Side-chain edits in a nanobody against flea protein TRI1-like

The site on protein TRI1-like, from the cat flea Ctenocephalides felis, sets aromatic rings among lysine and arginine side chains. A binder has to cover nonpolar surface while leaving the neighboring charges with water or a polar partner.

Target sequence: MGSRRHTRREAKSRTNSSTTLSEVLINEAKKKRAPRNSGIHKRYRLSPELAKLIGSNEPETRYNVVKLIWIQIKERKLQDPEDPAYIDCDEEFESVTGMVRLKGFTIMKYLNSHFWNR

Starting nanobody: EVQLVESGGGLVQPGGSLTLSCAASGSTSGINPYAWYRQAPGKKRELVAGIYFGIVTSYMDSVKGRFTISRDNAKNSVYLQMNSLRAEDTAVYYCLAGDVGEYGKEYWGQGTLVTVSS

Backbone model:
């Protein structure tokens, strides 16, 4: 009787993930305090290197990480005074970003591998 | 795809004020860093002001205290309030937006002309 309901994966590939209906309902319940989960509100575990750089080992949004990164950039005075669009990475920033110099506007490009989905 | 539309440019006398606006449309859920650049004739394009998630990341030295960058998240818009304008502020002003998602893409507007002339 309920076997077709258990095989809702047969529905067209409208579902982009292996998320089950139960997981969807549980996730919605967990969001009762927060608005809907959007890309900028998703929290990630951070690599040890990034966590050390920003001084936090708690799961964080990309928004909060970028915020903390810019606090560090300003405190360390890493912006090139001749061209403040660019960041001259110190040793710690280089170890995380892989770059000696990068455009600050696109810094997330060099941080993405440090955001872990689990 | 994201489109940026700048507005608010025009002719103004020295000492005057203008407000530039940049409205983002399209797939905007991951769009967060914004910047204003300007390019005067015969000069390279230079960063005027940047904002990341509501945190002002930079101002060009010559505009500090006169220009203010701000963001309205509800309208997906960023503004540049320009006060005490000078002849050397004459330029085409460009809005730049970035996606903090996986690839860190940049989007540029078409520009809006500001002319400061007595």
């Amino acid at each position: 009787m309920g076997s077709r309901r258990h095989t809702r994966r047969e529905a067209k590939s409208r579902t982009n993930s292996s998320t089950t209906l139960s997981e969807v309902l549980i996730n919605e319940a967990k969001k009762k305090r927060a608005p809907r989960n959007s890309g900028i509100h998703k929290r990630y575990r951070l690599s040890p290197e990034l966590a050390k750089l920003i001084g936090s080992n708690e799961p964080e949004t990309r928004y909060n990480v970028v915020k903390l990164i810019w606090i560090q950039i300003k405190e360390r005075k890493l912006q090139d005074p001749e061209d403040p669009a660019y960041i001259d990475c110190d040793e710690e920033f280089e170890s995380v970003t892989g770059m000696v110099r990068l455009k600050g506007f696109t810094i997330m490009k060099y941080l993405n591998s440090h955001f872990w989905n689990r | 795809e994201v489109q940026l539309v700048e507005s608010g440019g025009g002719l103004v006398q020295p000492g005057g004020s203008l407000t530039l606006s940049c409205a983002a449309s399209g797939s905007t859920s991951g769009i967060n860093p914004y910047a204003w650049y300007r390019q005067a004739p015969g000069k390279k394009r230079e960063l005027v002001a940047g904002i990341y998630f509501g945190i002002v990341t930079s101002y060009m030295d010559s505009v500090k205290g006169r220009f203010t960058i701000s963001r309205d998240n509800a309208k997906n818009s960023v503004y540049l309030q320009m006060n005490s304008l000078r002849a050397e502020d004459t330029a085409v002003y460009y809005c730049l937006a970035g996606d903090v998602g996986e690839y860190g893409k940049e989007y540029w507007g078409q520009g809006t002309l500001v002319t400061v002339s007595s």

All structures here, and all judgments of stronger, weaker or unchanged binding, are computed rather than measured. Numbering is sequential along each chain and follows no antibody scheme.

At the start, the binder's CDR2 loop lies along the target helix bearing Tyr63, Val66, Lys67 and Trp70. CDR1 and CDR3 gather around the target's Phe105, in a loop.

1. In CDR2, phenylalanine 53 to valine is predicted to bind worse than the running best, here the starting design. The phenylalanine ring rests against the target's Tyr63 and Val66, whereas the variant cannot be placed reliably. A side chain that branches next to the backbone may fit poorly here. The edit is dropped.

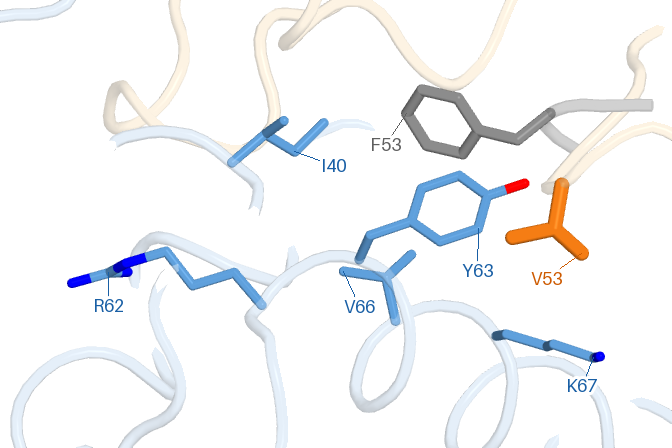
Phenylalanine 53 to valine near Tyr63, Val66 and Lys67, with the old side chain gray, the new one orange and target residues blue. Here and below, any dashes link polar atoms that lie close in one sampled model; the text counts only contacts that most of the models share.

2. With isoleucine 55 to threonine, also in CDR2, predicted affinity goes down. Isoleucine lies against the target's Lys67, and the variant has no dependable pose. Lysine is hydrocarbon below its charged tip, so a hydroxyl may be a poorer neighbor for it. Ile55 stays.

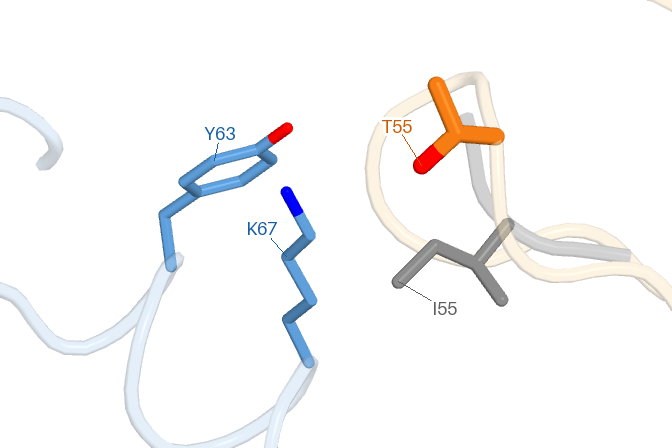
Isoleucine 55 to threonine, overlaid on the earlier pose, near the target's Tyr63 and Lys67.

3. Phenylalanine 53 to alanine, compared with the running best, is predicted to enhance affinity. The methyl group meets the target's Lys67 instead of Tyr63 and Val66. The binder's Ser58 gains a hydrogen bond to the target's Gln79, and the backbone hydrogen bond to the target's Lys74 passes from Val56 to Thr57. Although some neighboring contacts are lost, a small residue seems to let CDR2 settle more favorably. Ala53 is carried forward.

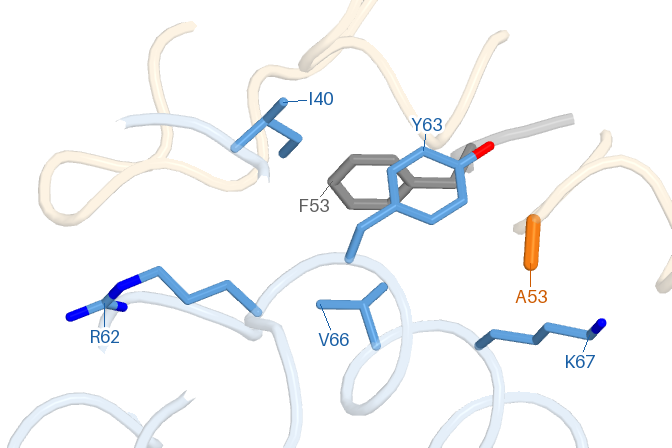
Phenylalanine 53 to alanine near the target's Tyr63, Val66 and Lys67.

4. Alanine 53 to leucine is expected to render the binder far less potent at binding than the running best. Alanine touches the target's Lys67, but leucine yields no trustworthy complex. Taken with valine, this suggests that branched aliphatic groups suit the position badly. Ala53 stays.

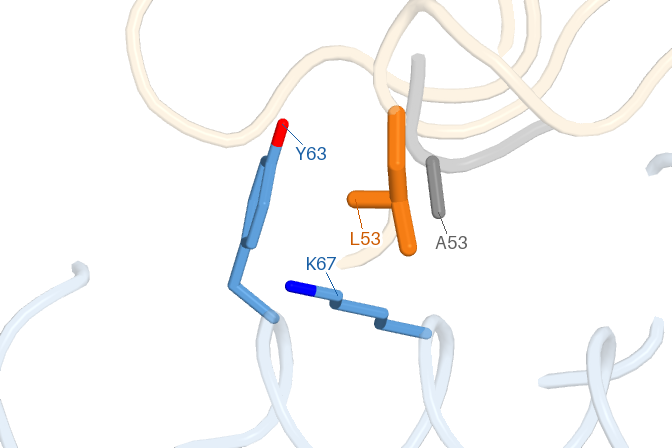
Alanine 53 to leucine, overlaid on the earlier pose, near the target's Tyr63 and Lys67.

5. Tyrosine 52 to leucine with isoleucine 55 to valine is predicted to bind far worse than the running best. The original CDR2 residues now contact the target's Trp70 and Ile71 respectively, while the variant's placement is uncertain. Losing an aromatic face or shortening an aliphatic chain could each loosen the fit, and their effects cannot be separated. Both edits are dropped.

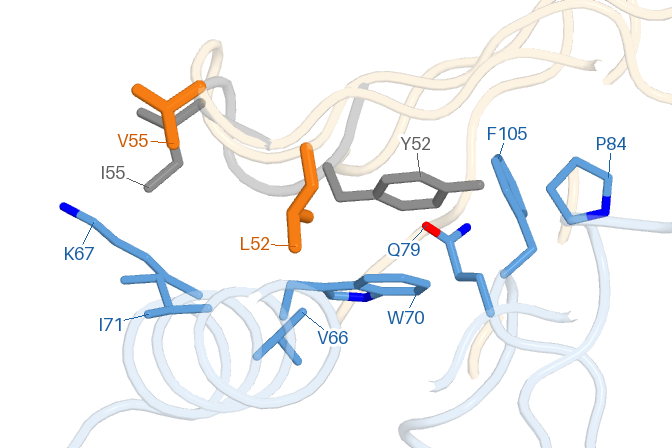
Tyrosine 52 to leucine and isoleucine 55 to valine, overlaid on the earlier pose, near the target's Lys67, Trp70 and Ile71.

6. For valine 56 to isoleucine with glutamate 102 to threonine, predicted affinity stays about the same. In CDR2, isoleucine keeps the target's Ile71 and Lys74 and also reaches Trp70. In CDR3, a backbone hydrogen bond to the target's Asn112 gives way to simple contact. The edits may offset each other or both matter little, and neither is kept.

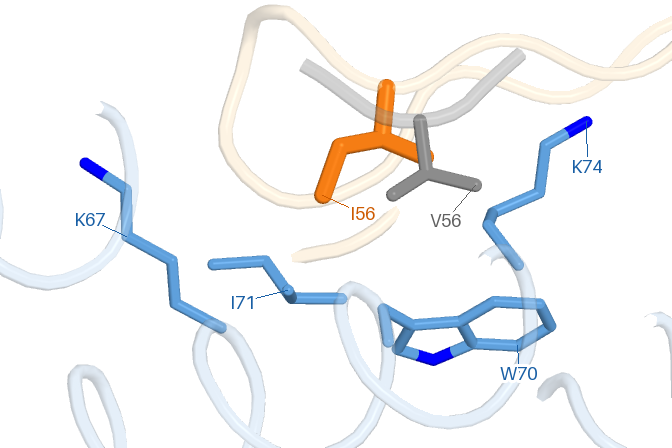
Valine 56 to isoleucine near the target's Trp70, Ile71 and Lys74.

7. Asparagine 32 to alanine, in CDR1, is predicted to enhance affinity greatly. Both residues sit against the target's Tyr63 and Val66, where a methyl group probably avoids the cost of stripping water from an amide. The binder's Ala53 also gains contact with the target's Tyr63, as does its Glu102 with Asn112. Ala32 is carried forward.

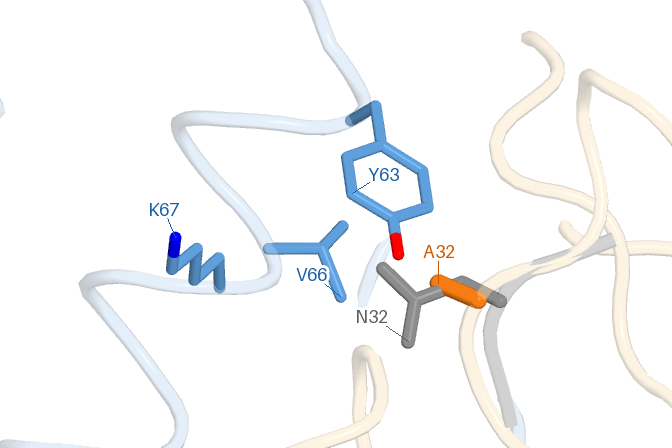
Asparagine 32 to alanine near the target's Tyr63 and Val66.

8. Glycine 98 to serine, in CDR3, is expected to make binding less potent. Glycine only grazes the target's Phe105, and serine makes fuller contact. More contact need not help: the added atoms may crowd the ring or restrict the loop's backbone. Gly98 stays.

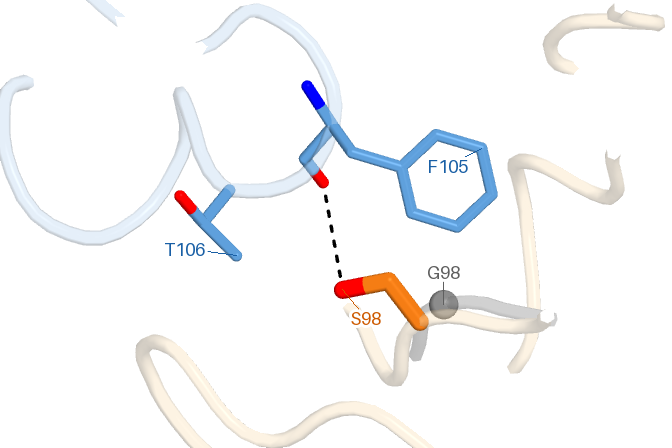
Glycine 98 to serine near the target's Phe105 and Thr106.

9. Versus the running best, proline 33 to asparagine is predicted to bind better. This CDR1 position stays against the target's Phe105 and adds a hydrogen bond to its backbone, which proline's side chain cannot offer. The binder's Tyr52 also reaches Phe105, and its Glu102 makes a backbone hydrogen bond to Asn112. These gains plausibly outweigh Ala32 losing touch with the target's Val66. Asn33 is carried forward.

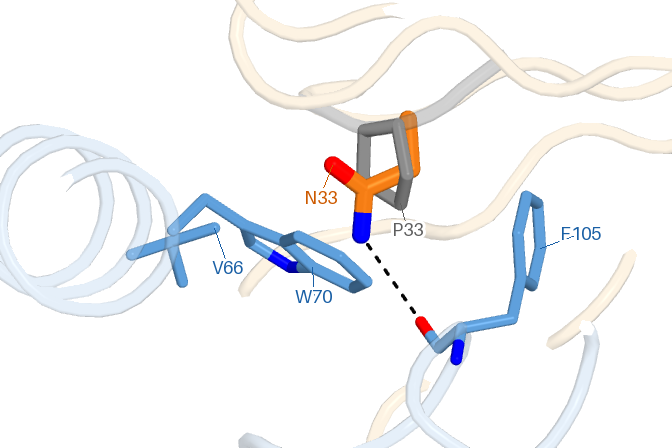
Proline 33 to asparagine near the target's Val66, Trp70 and Phe105.

10. For alanine 32 to methionine with leucine 96 to tryptophan, predicted affinity goes down sharply. Ala32 adjoins the target's Tyr63, and Leu96, in CDR3, adjoins its Phe105. No credible pose emerges for the variant. Either larger side chain could overfill its space, and both edits are dropped.

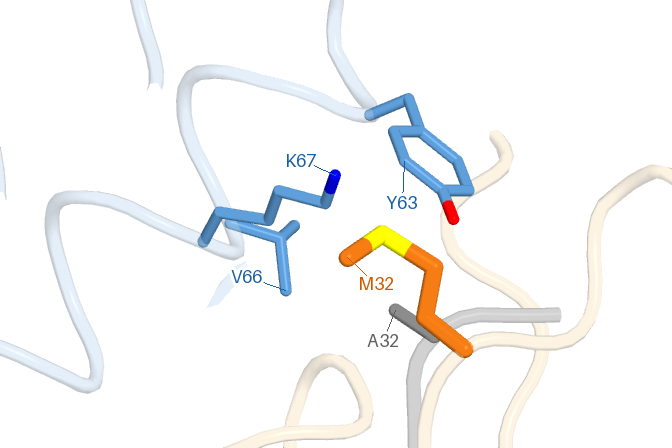
Alanine 32 to methionine near the target's Tyr63, Val66 and Lys67.

11. Asparagine 33 to leucine with glycine 101 to tryptophan is predicted to enhance affinity over the running best. Leucine gives up the hydrogen bond but spans the target's Trp70 and Phe105. In CDR3, glycine hardly reaches the target's Arg62 and Met108, whereas tryptophan lies against Gly39, Ile40 and Arg62. The binder's Tyr52 gains a hydrogen bond to Gln79, while its Glu102 loses the one to Asn112. Burying more nonpolar surface may explain the gain, though neither edit can be credited alone. Both are carried forward.

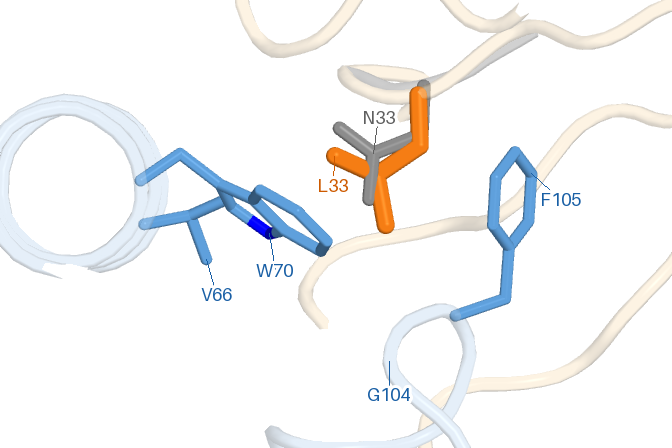
Asparagine 33 to leucine near the target's Trp70 and Phe105.

12. Glutamate 102 to tryptophan is expected to leave the binder far less potent at binding. Either residue contacts the target's Asn112, and the binder's Glu106 loses contact with Thr106. That hardly explains so large a drop, though removing a negative charge near a lysine-rich surface may contribute. Glu102 stays.

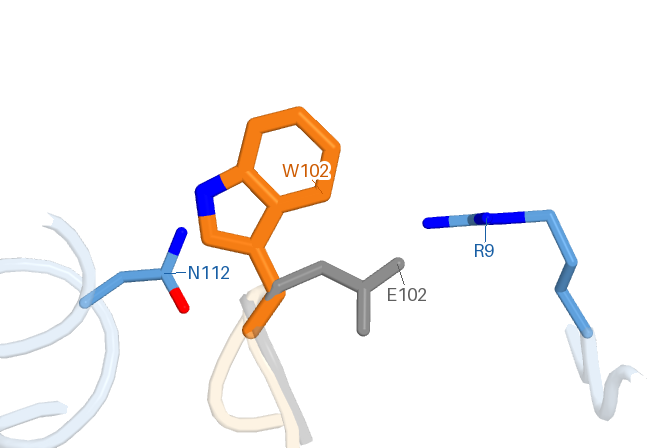
Glutamate 102 to tryptophan, with the old binder overlaid on the new pose, near the target's Arg9 and Asn112.

13. Alanine 97 to methionine, in CDR3, is predicted to bind about as well as the running best. Both residues merely brush the target's Phe105, so the longer chain apparently adds little to the interface. Ala97 stays.

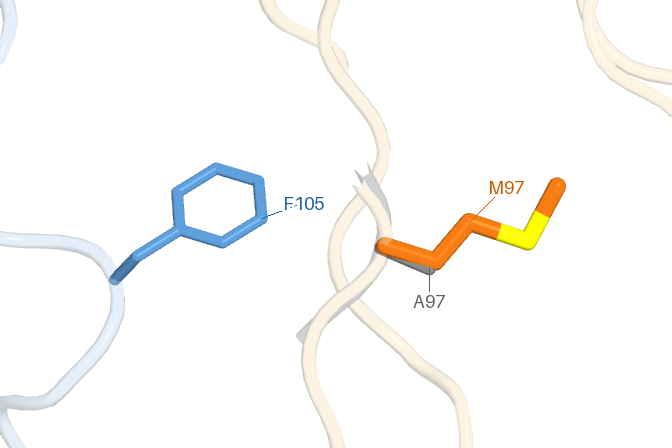
Alanine 97 to methionine near the target's Phe105.

14. Predicted affinity for the glycine 98 to isoleucine variant falls steeply. Glycine sits just at the edge of the target's Phe105, and with isoleucine the binder cannot be positioned with confidence. As serine suggests, there may be little room for a side chain. The edit is dropped.

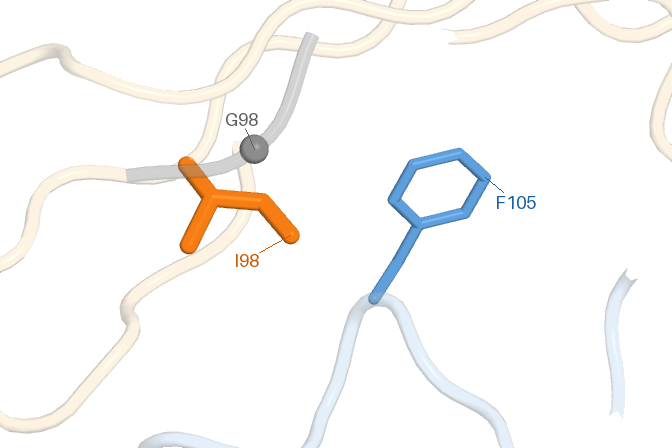
Glycine 98 to isoleucine near the target's Phe105.

15. Tyrosine 103 to aspartate, in the binder's CDR3, is predicted to roughly preserve affinity. Tyrosine makes only glancing contact with the target's Thr106 and Lys109, and aspartate only with Lys109. No salt bridge appears, perhaps because the position is too peripheral. Tyr103 stays.

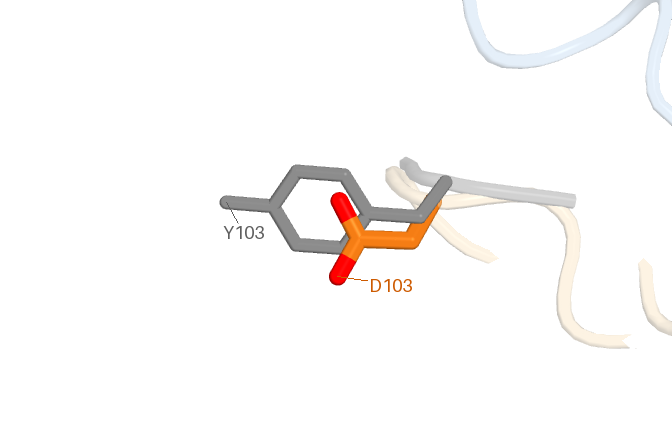
Tyrosine 103 to aspartate, with no target residue close enough to be drawn.

16. Glycine 98 to leucine is expected to make binding far less potent. The light touch on the target's Phe105 again gives way to an unreliable pose. Leucine branches farther from the backbone than isoleucine, so the likely trouble is bulk or lost glycine flexibility, wherever the branch falls. Gly98 stays.

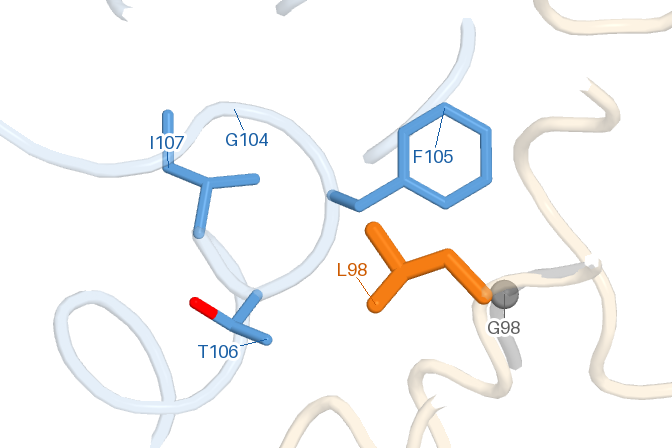
Glycine 98 to leucine, overlaid on the earlier pose, near the target's Gly104, Phe105 and Thr106.

17. Versus the running best, serine 58 to threonine is predicted to bind about equally well. Both hydroxyls hydrogen-bond to the target's Gln79, and threonine adds packing there. Meanwhile the binder's Tyr52 loses its bond to Gln79 and its Leu33 loses contact with Trp70, which may cancel any benefit. Ser58 stays.

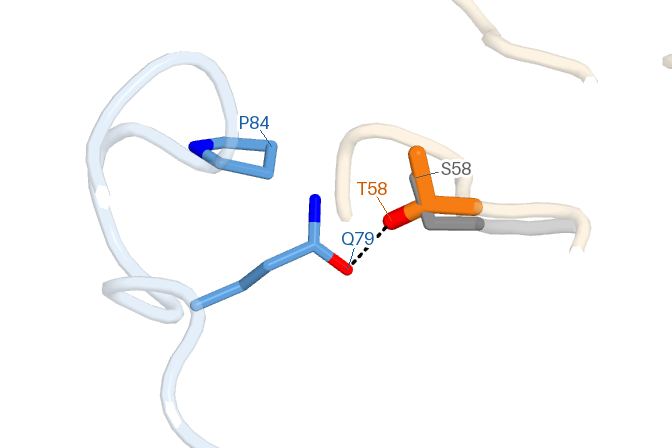
Serine 58 to threonine near the target's Gln79 and Pro84.

18. With leucine 96 to phenylalanine, predicted affinity goes down. Both side chains meet the target's Phe105. The binder's Tyr37 and Leu47 now touch that residue too, but its Glu106 no longer does, suggesting that the new ring disturbs an already snug arrangement. Leu96 stays.

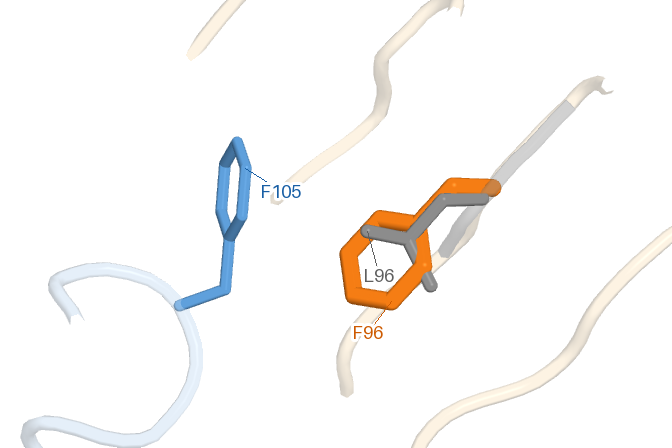
Leucine 96 to phenylalanine near the target's Phe105.

The best design overall is variant 11, which is predicted to bind far better than the start and differs from it at Ala32, Leu33, Ala53 and Trp101.

Final sequence: EVQLVESGGGLVQPGGSLTLSCAASGSTSGIALYAWYRQAPGKKRELVAGIYAGIVTSYMDSVKGRFTISRDNAKNSVYLQMNSLRAEDTAVYYCLAGDVWEYGKEYWGQGTLVTVSS

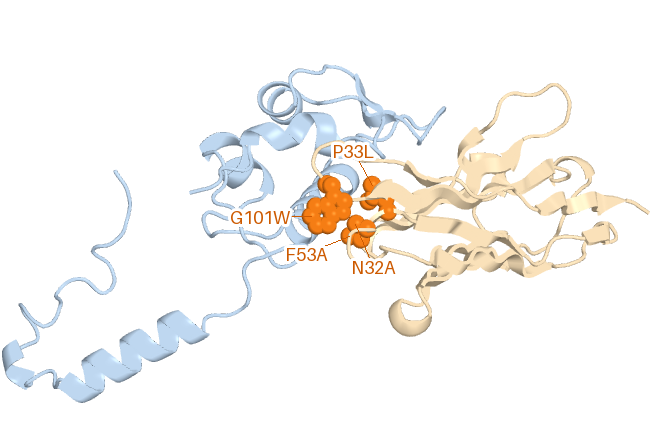
The final complex, with the target pale blue, the binder pale orange and the side chains that differ from the start as orange spheres.

The predictions favor a binder that surrounds the target's Phe105 with aliphatic side chains, namely Leu33, Ala35 and Leu96, and keeps glycine at 98. Nearby, the binder's Glu106 forms a salt bridge with the target's Lys103. Trp101, favored in combination with Leu33, extends the interface to the target's Gly39 and Ile40.

Along the target helix, the predictions favor alanine at binder positions 32 and 53, the aromatic Tyr52 against Trp70, and nonpolar residues at 55 and 56. Hydrogen bonds run from the binder's Thr57 backbone to Lys74, and from its Tyr52 and Ser58 to Gln79. They disfavor added side chains at 98, branched aliphatic residues at 53, threonine at 55, phenylalanine at 96 and tryptophan at 102.